Student: The target is 6,7-dimethyl-8-ribityllumazine synthase, a riboflavin biosynthesis enzyme from Pseudomonadota, and the binder is a nanobody.

Target: MYNIAIVTSQFNEPVTHKLTAGAKDFFNQVSEKINVSDYFKVPGAVELPLFCSRLAKTKKYDAILMLGAVIYGETDHYDYVCQQVSYGCQQVALKYDIPVIFGILTCQTAELAFARVGGEKGNKGFSCAKALIETLDELALIE

Starting binder: QVQLQESGGGLVQPGGSLRLSCAASGTLSRIGATGWYRQAPGKERELVASIIGDGVPYYAESVEGRFTISRDNVKNTLYLQMNSLKPEDTAMYYCRDEGSRSWGQGTQVTVSS

Modelled complex:
């Protein structure tokens, strides 16, 4: 039975709320494996690493799912945001020794992002939730 | 700094139509979503319709086919055409521009016989 935190950045909300819905769909399919699933929101993707670090520090959760969308044309900051969140995600996972799943879309266009939240390419939120549980199951085999 | 002001709400019978406007004091952002949310009494604010940049509009399932969002970049105005209104559409409607982090003050829509 796992305790899971899900943190969704709100920026690009038409995309990000679908990521959360996809993750919820997967967790409902495996509800017998989940003890607690807590959902949180932050304003944008850059807030995800700090918020997730604070959650990991509580030692309450076995894993964290980061959800968000960064779409090119968010000006000069696109590359910085993608690098900051990607690096921050990994730093939290390694510092606190828990899976932190990077469920953040980094897309050139809104259409590409929509394709990955229930469109032709499935739902990234769903697949990342699945990867989170699979990772936890594999980690449990390590003695 | 961008100020948003909604207008066009009111009382309408079921099946009726309203057109909401959201006038911006400056340029509506091309970064992030610009759209409409609504909040009924005792409920959380929910996304109704939005546009990310120049992309295809997004609509909540409950309003798809009945509502149309559009954006006039010359007038810096966002519109919501609401057709076939239902009592369930009764709410305060808010304009949101994510790029400028701005919300409007809201306009009331009431659908009642």
């Amino acid at each position: 039975m796992y305790n899971i935190a899900i943190v969704t950045s709100q920026f690009n909300e038409p995309v990000t709320h679908k990521l959360t819905a996809g993750a919820k769909d997967f967790f409902n399919q495996v509800s017998e494996k989940i003890n607690v699933s807590d959902y949180f929101k932050v304003p944008g993707a850059v807030e995800l690493p700090l918020f997730c670090s604070r959650l990991a520090k509580t030692k309450k959760y076995d894993a964290i799912l980061m959800l968000g969308a960064v779409i090119y044309g968010e000006t000069d900051h696109y590359d910085y945001v993608c690098q900051q969140v990607s690096y921050g995600c990994q730093q939290v996972a390694l510092k606190y020794d828990i899976p932190v799943i990077f469920g953040i879309l980094t897309c050139q266009t809104a259409e590409l992002a929509f394709a990955r939240v229930g469109g032709e390419k499935g739902n990234k939120g769903f697949s990342c939730a699945k990867a989170l549980i699979e990772t936890l199951d594999e980690l449990a085999l390590i003695e | 700094q961008v100020q948003l002001q909604e207008s066009g709400g009111g009382l309408v019978q079921p099946g009726g139509s309203l057109r909401l406007s959201c006038a911006a004091s400056g340029t509506l952002s091309r970064i992030g979503a610009t759209g409409w949310y609504r909040q009924a009494p005792g409920k959380e604010r929910e996304l109704v319709a939005s546009i990310i940049g120049d992309g295809v509009p997004y609509y909540a399932e409950s309003v798809e086919g009945r509502f149309t969002i559009s954006r006039d970049n010359v007038k810096n105005t966002l519109y919501l055409q609401m057709n076939s209104l239902k009592p369930e559409d009764t709410a305060m409607y808010y304009c949101r521009d994510e790029g400028s982090r701005s919300w409007g003050q809201g306009t009331q829509v009431t659908v009642s016989s």

Where do they meet?

Tutor: At a patch of target helices and loops around Phe11, Asn12, Glu13, Pro14, His17, Ile71 and Phe114. Numbering is sequential along each chain, with no antibody scheme. Every structure and effect here is computed by a predictive model, not measured. Each step edits the template, the best binder so far.

Student: Binder Ile31, in CDR1, touches target Phe11 and Gly73. Binder Tyr58, in CDR2, lies against target Pro14, His17, Lys18 and Phe114, hydrogen bonding to His17. Your call on Ile31→Asn with Tyr58→Leu: keep, cut or indifferent?

Tutor: Cut; predicted binding worsens greatly, and the model cannot place the binder reliably. Losing the tyrosine's ring and hydroxyl may matter, but the edits came together.

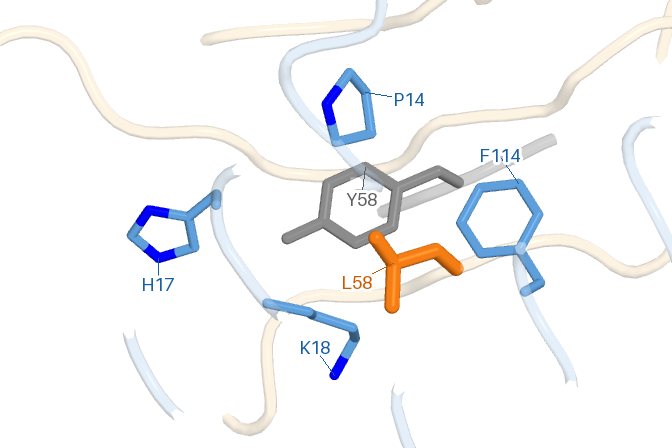
Tyr58→Leu beside target Pro14, His17, Lys18 and Phe114, with the old side chain gray, the new orange and the target blue. In every panel, a dashed line is a polar contact in that particular model; the text goes by what most predictions agree on, which may be fewer bonds.

Student: Binder Gly32 grazes target Phe11 and Asn12, while Ile52 in CDR2 nestles among target Asn12, Pro14, Ile71, Ala110 and Phe114. With Gly32→Lys and Ile52→Pro, is binding tightened or loosened?

Tutor: Greatly loosened, by the look of the prediction, with no dependable pose. Proline may underfill that largely hydrophobic pocket, or lysine may crowd the interface.

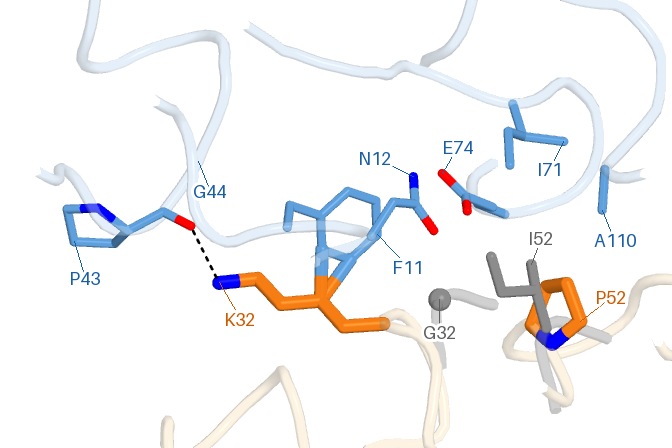
Ile52→Pro and Gly32→Lys near target Phe11, Asn12, Ile71 and Ala110.

Student: With Ile31→Asn alone, replacing the side chain against target Phe11 and Gly73, does the variant bind more tightly than the template?

Tutor: No, about as tightly in the model, so the template stays. Asn31 still touches Phe11 but leaves Gly73. A hydrophobic side chain seems optional here, which points the first step's loss toward Leu58 or the combination.

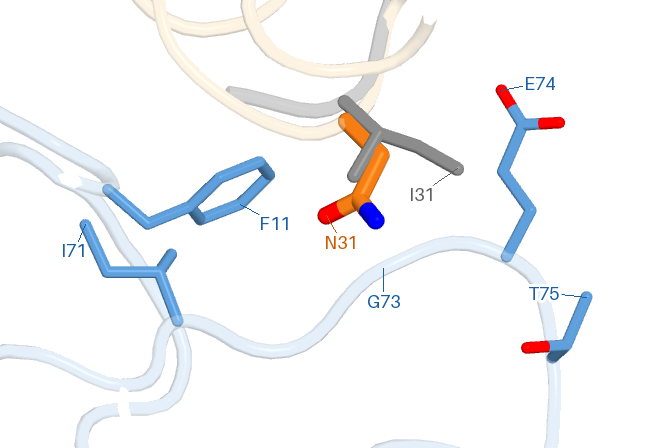
Ile31→Asn near target Phe11, Ile71 and Gly73.

Student: Is Ile31→Asp, at that same spot, bad news when paired with Pro57→Ala? Binder Pro57 has no consistent target contact.

Tutor: Yes, very bad news for predicted binding, and the placement becomes uncertain. Aspartate might be repelled by nearby target Glu74, or alanine might make CDR2 floppier.

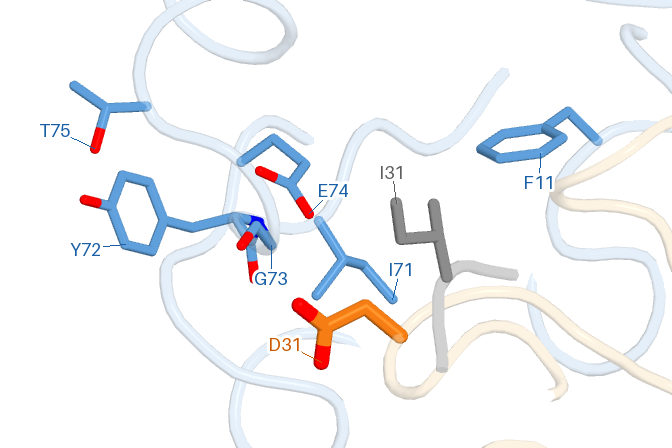
Ile31→Asp near target Phe11, Gly73 and Glu74.

Student: Binder Ile52 occupies the pocket by target Pro14 and Phe114, and Val56 makes a backbone hydrogen bond to target Glu111. What is the call on Ile52→Leu with Val56→Pro?

Tutor: Keep; predicted binding improves, making this the template. Leu52 retains the pocket contacts, and Pro56 trades the hydrogen bond for contact with Phe114. The pose shifts: binder Ser50 meets target Pro14 and Tyr58 meets target Glu13, while framework Tyr37 leaves Glu13 and Leu47 leaves Pro14. Better hydrophobic fit or a stiffer loop could explain it, though neither edit is isolated.

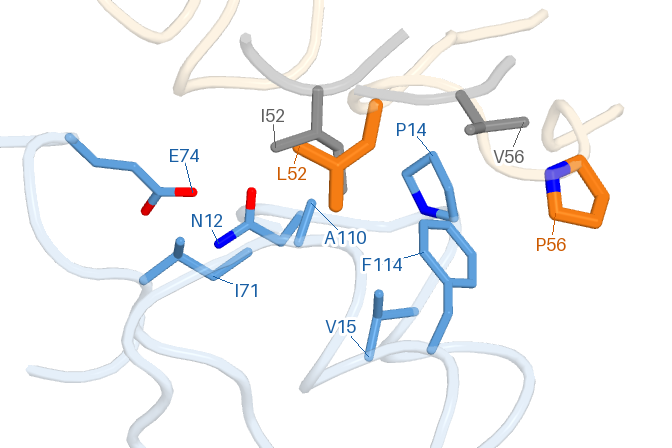
Ile52→Leu and Val56→Pro among target Asn12, Pro14, Ile71, Ala110 and Phe114.

Student: Binder Leu52 now fills that pocket, and Gly55 brushes target Phe114. Do Leu52→Tyr and Gly55→Ser tighten or loosen binding?

Tutor: They are predicted to loosen it sharply, leaving no trustworthy pose. Tyrosine may be too bulky, and serine may strain a turn that suits glycine.

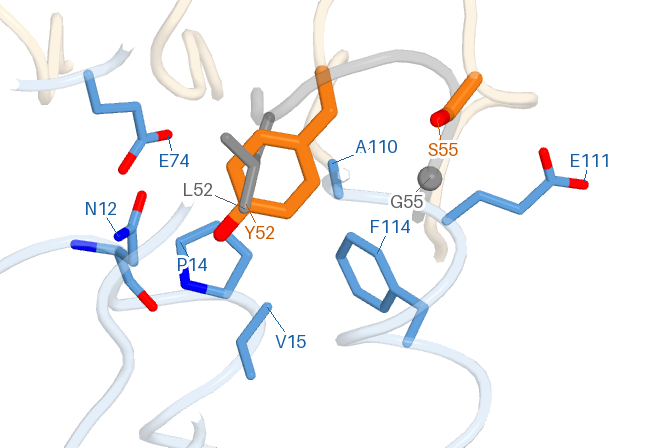
Leu52→Tyr and Gly55→Ser near target Pro14, Ala110, Glu111 and Phe114.

Student: Binder Gly32 now grazes target Asn12 and Glu74, and Tyr58 covers target Glu13, Pro14 and His17. Does Gly32→Thr with Tyr58→Trp bind more tightly than the template?

Tutor: No, less tightly in the prediction. Trp58 keeps those partners, and Thr32 meets target Phe11 and Glu74. Binder Ala33 gains a backbone hydrogen bond to target Asn12, and Leu47 reaches target Gln10. These contacts don't explain the decline.

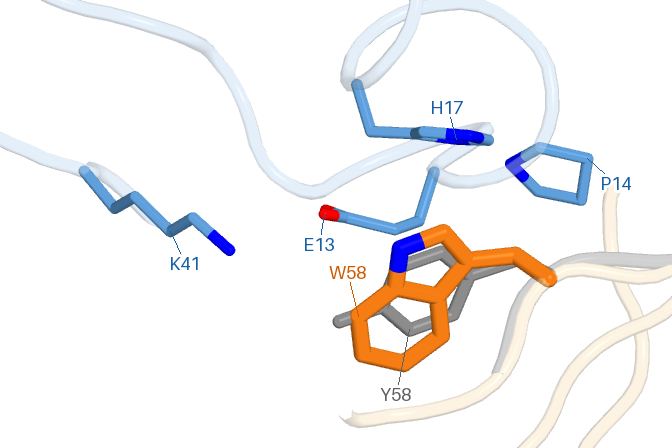
Tyr58→Trp beside target Glu13, Pro14 and His17.

Student: Binder Glu98, in CDR3, rests on target Phe11 and hydrogen bonds to the target Asn12 backbone. Is Glu98→Ser bad news alongside Gly32→Arg, at the glycine skimming Asn12 and Glu74?

Tutor: Yes, the predicted loss is large. Arg32 touches Phe11 and Glu74. Ser98 retains Phe11 but loses the hydrogen bond, probably being too short, though the arginine could also be responsible.

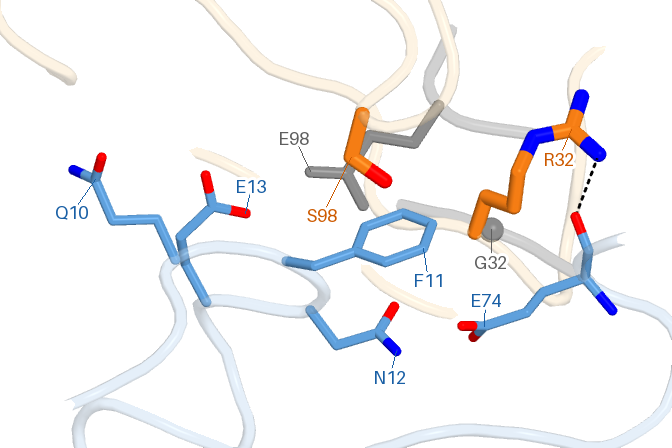
Glu98→Ser and Gly32→Arg near target Phe11, Asn12, Glu13 and Glu74.

Student: Keep, cut or indifferent for Leu52→Glu with Tyr58→Lys? Both old binder residues touch target Pro14, one from the pocket and one beside Glu13 and His17.

Tutor: Cut; modelled binding worsens greatly, with no reliable arrangement. Burying charges against a largely nonpolar surface probably costs too much in lost hydration.

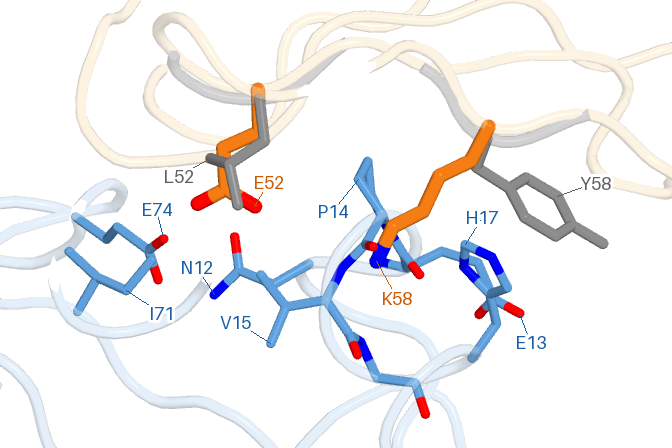
Leu52→Glu and Tyr58→Lys, overlaid on the template's pose, near target Glu13, Pro14, His17 and Ile71.

Student: And Gly32→Gln with Leu52→Pro, changing the light contact with target Asn12 and Glu74 and the pocket residue: tightened or loosened?

Tutor: Much loosened, the model suggests, and the pose is again uncertain. As before, proline at 52 accompanies a larger residue at 32, so underfilling and crowding cannot be separated.

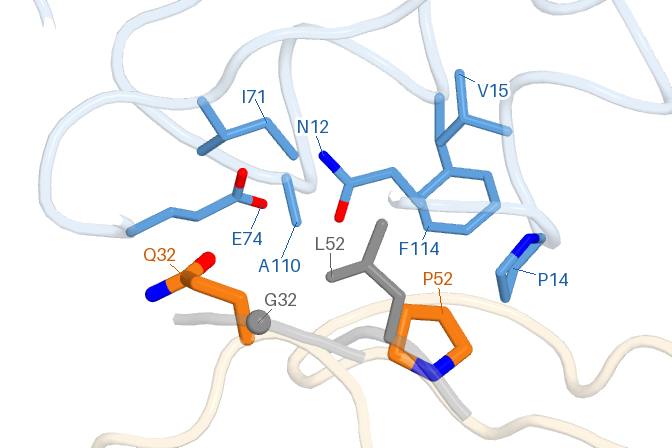
Leu52→Pro and Gly32→Gln, overlaid on the template's pose, near target Asn12, Pro14, Glu74 and Phe114.

Student: Binder Tyr58 spans target Glu13, Pro14 and His17. Does Tyr58→Thr alone bind more tightly than the template?

Tutor: No, it is expected to bind far less tightly. Thr58 reaches only Pro14, and binder Leu47, Ser50 and Pro56 lose contacts, although Tyr37 and Glu98 gain hydrogen bonds to target Glu13. Threonine seems too short to cover this stretch of helix.

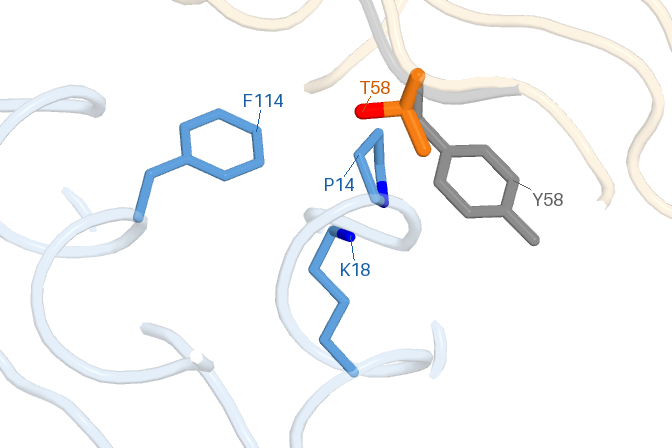
Tyr58→Thr, with the template overlaid on the new pose, near target Pro14, Lys18 and Phe114.

Student: Is Tyr58→Ser, replacing that same ring over target Glu13, Pro14 and His17, bad news?

Tutor: Yes, predicted binding drops, though less than with threonine. Ser58 also touches only Pro14. Binder Ser50 gains a hydrogen bond to Glu13, while Leu52 loses target Ile71. Short reach again seems the problem, but the contacts don't settle why serine suffers less.

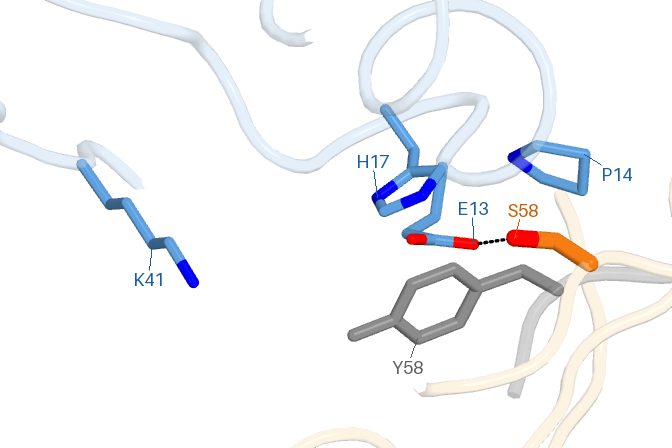
Tyr58→Ser beside target Glu13, Pro14 and His17.

Student: Binder Ile31 now contacts target Gly73 and Glu74, and Gly55 skims target Phe114. Your call on Ile31→Leu with Gly55→Ser?

Tutor: Cut; computed binding worsens. Leu31 only grazes target Phe11 and Gly73. Ser55 meets Phe114 and hydrogen bonds to the target Glu111 backbone. Binder Tyr37 and Leu47 regain their starting contacts, but Pro56 leaves Phe114 and Tyr58 leaves target Glu13, perhaps undoing the earlier improvement in fit.

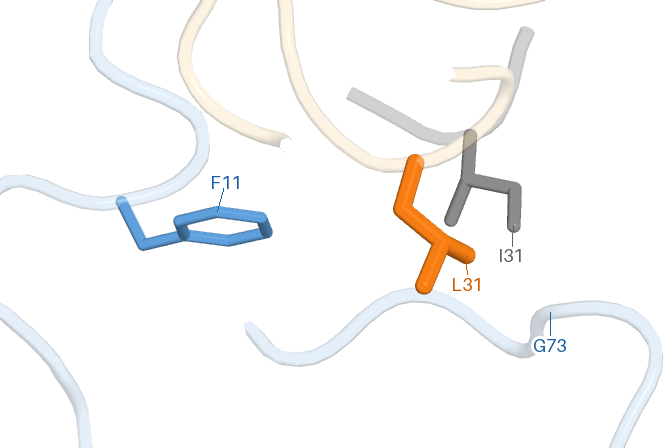
Ile31→Leu, with the template overlaid on the new pose, near target Phe11 and Gly73.

Student: Binder Glu98 lies on target Phe11 and bonds to the Asn12 backbone. With Glu98→Gln, is binding tightened or loosened?

Tutor: Tightened, according to the prediction, and this becomes the template. Gln98 keeps those contacts and adds a hydrogen bond to the target Gln10 backbone, while binder Ala33 bonds through its backbone to Asn12. Glutamine probably helps by preserving reach, offering a hydrogen bond donor and removing negative charge near target Glu13.

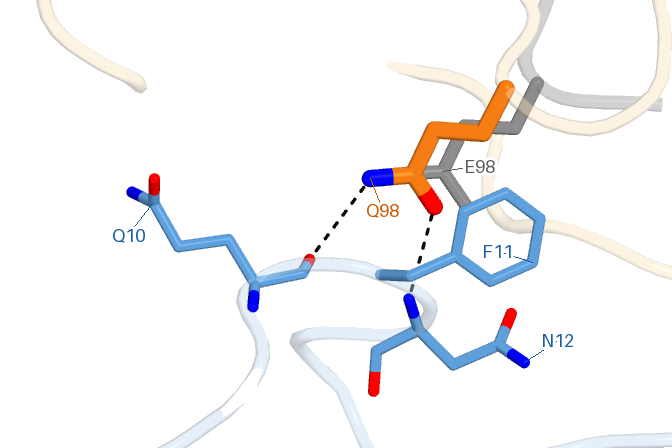
Glu98→Gln beside target Gln10, Phe11 and Asn12.

Student: Here binder Ile31 touches target Gly73, and Tyr58 covers target Glu13, Pro14 and His17. Does Ile31→Asn with Tyr58→Leu bind more tightly than this template?

Tutor: Yes, more tightly in the model, so both edits stay. Asn31 lies against target Ile71, Tyr72 and Gly73, hydrogen bonding to the Tyr72 backbone. Leu58 keeps the tyrosine's partners. This same pair caused a large predicted loss in the starting binder. The intervening edits may position Asn31 for its bond and let leucine suffice at 58, though neither earns separate credit.

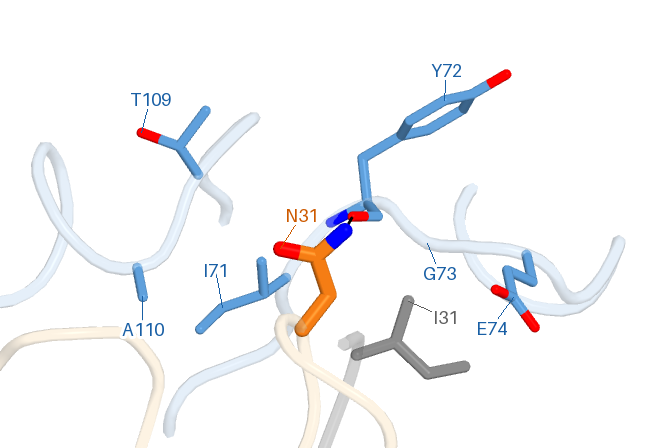
Ile31→Asn near target Ile71, Tyr72 and Gly73.

Student: Which design is best overall?

Tutor: That last one, carrying Ile31→Asn, Ile52→Leu, Val56→Pro, Tyr58→Leu and Glu98→Gln. It is predicted to bind far better than the start, with a confidently modelled interface.

Final binder: QVQLQESGGGLVQPGGSLRLSCAASGTLSRNGATGWYRQAPGKERELVASILGDGPPLYAESVEGRFTISRDNVKNTLYLQMNSLKPEDTAMYYCRDQGSRSWGQGTQVTVSS

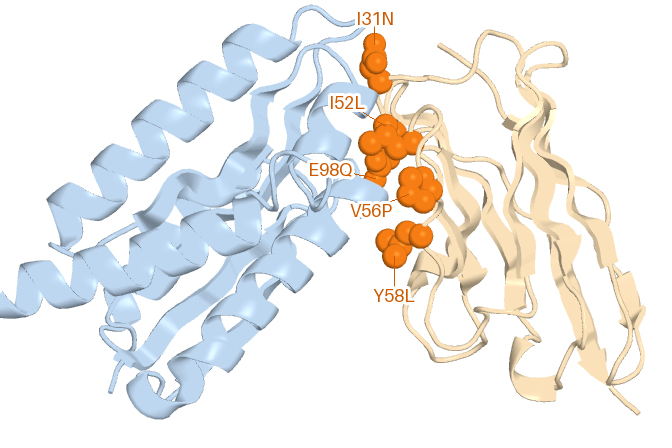
The final complex, with the target pale blue, the binder pale orange and side chains differing from the start as orange spheres.

Student: What does this target want from a binder?

Tutor: The predictions favor a hydrophobic center with neutral polar edges. Binder Leu52 fills the pocket at target Pro14, Val15, Ile71, Ala110 and Phe114, with Pro56 against Phe114. Position 58 wants enough reach to span target Glu13 to His17, which leucine supplies once the other edits are present. Amides suit binder positions 31 and 98, where they bond to the target's backbone. Binder Tyr37, Ser50 and Gln98 hydrogen bond to target Glu13, and Ala33 to Asn12.

The clearest things to avoid are short side chains at 58 and a negative charge at 98. Paired edits also caution against proline, tyrosine or glutamate at 52, lysine or tryptophan at 58, aspartate at 31, and replacing the glycines at 32 and 55.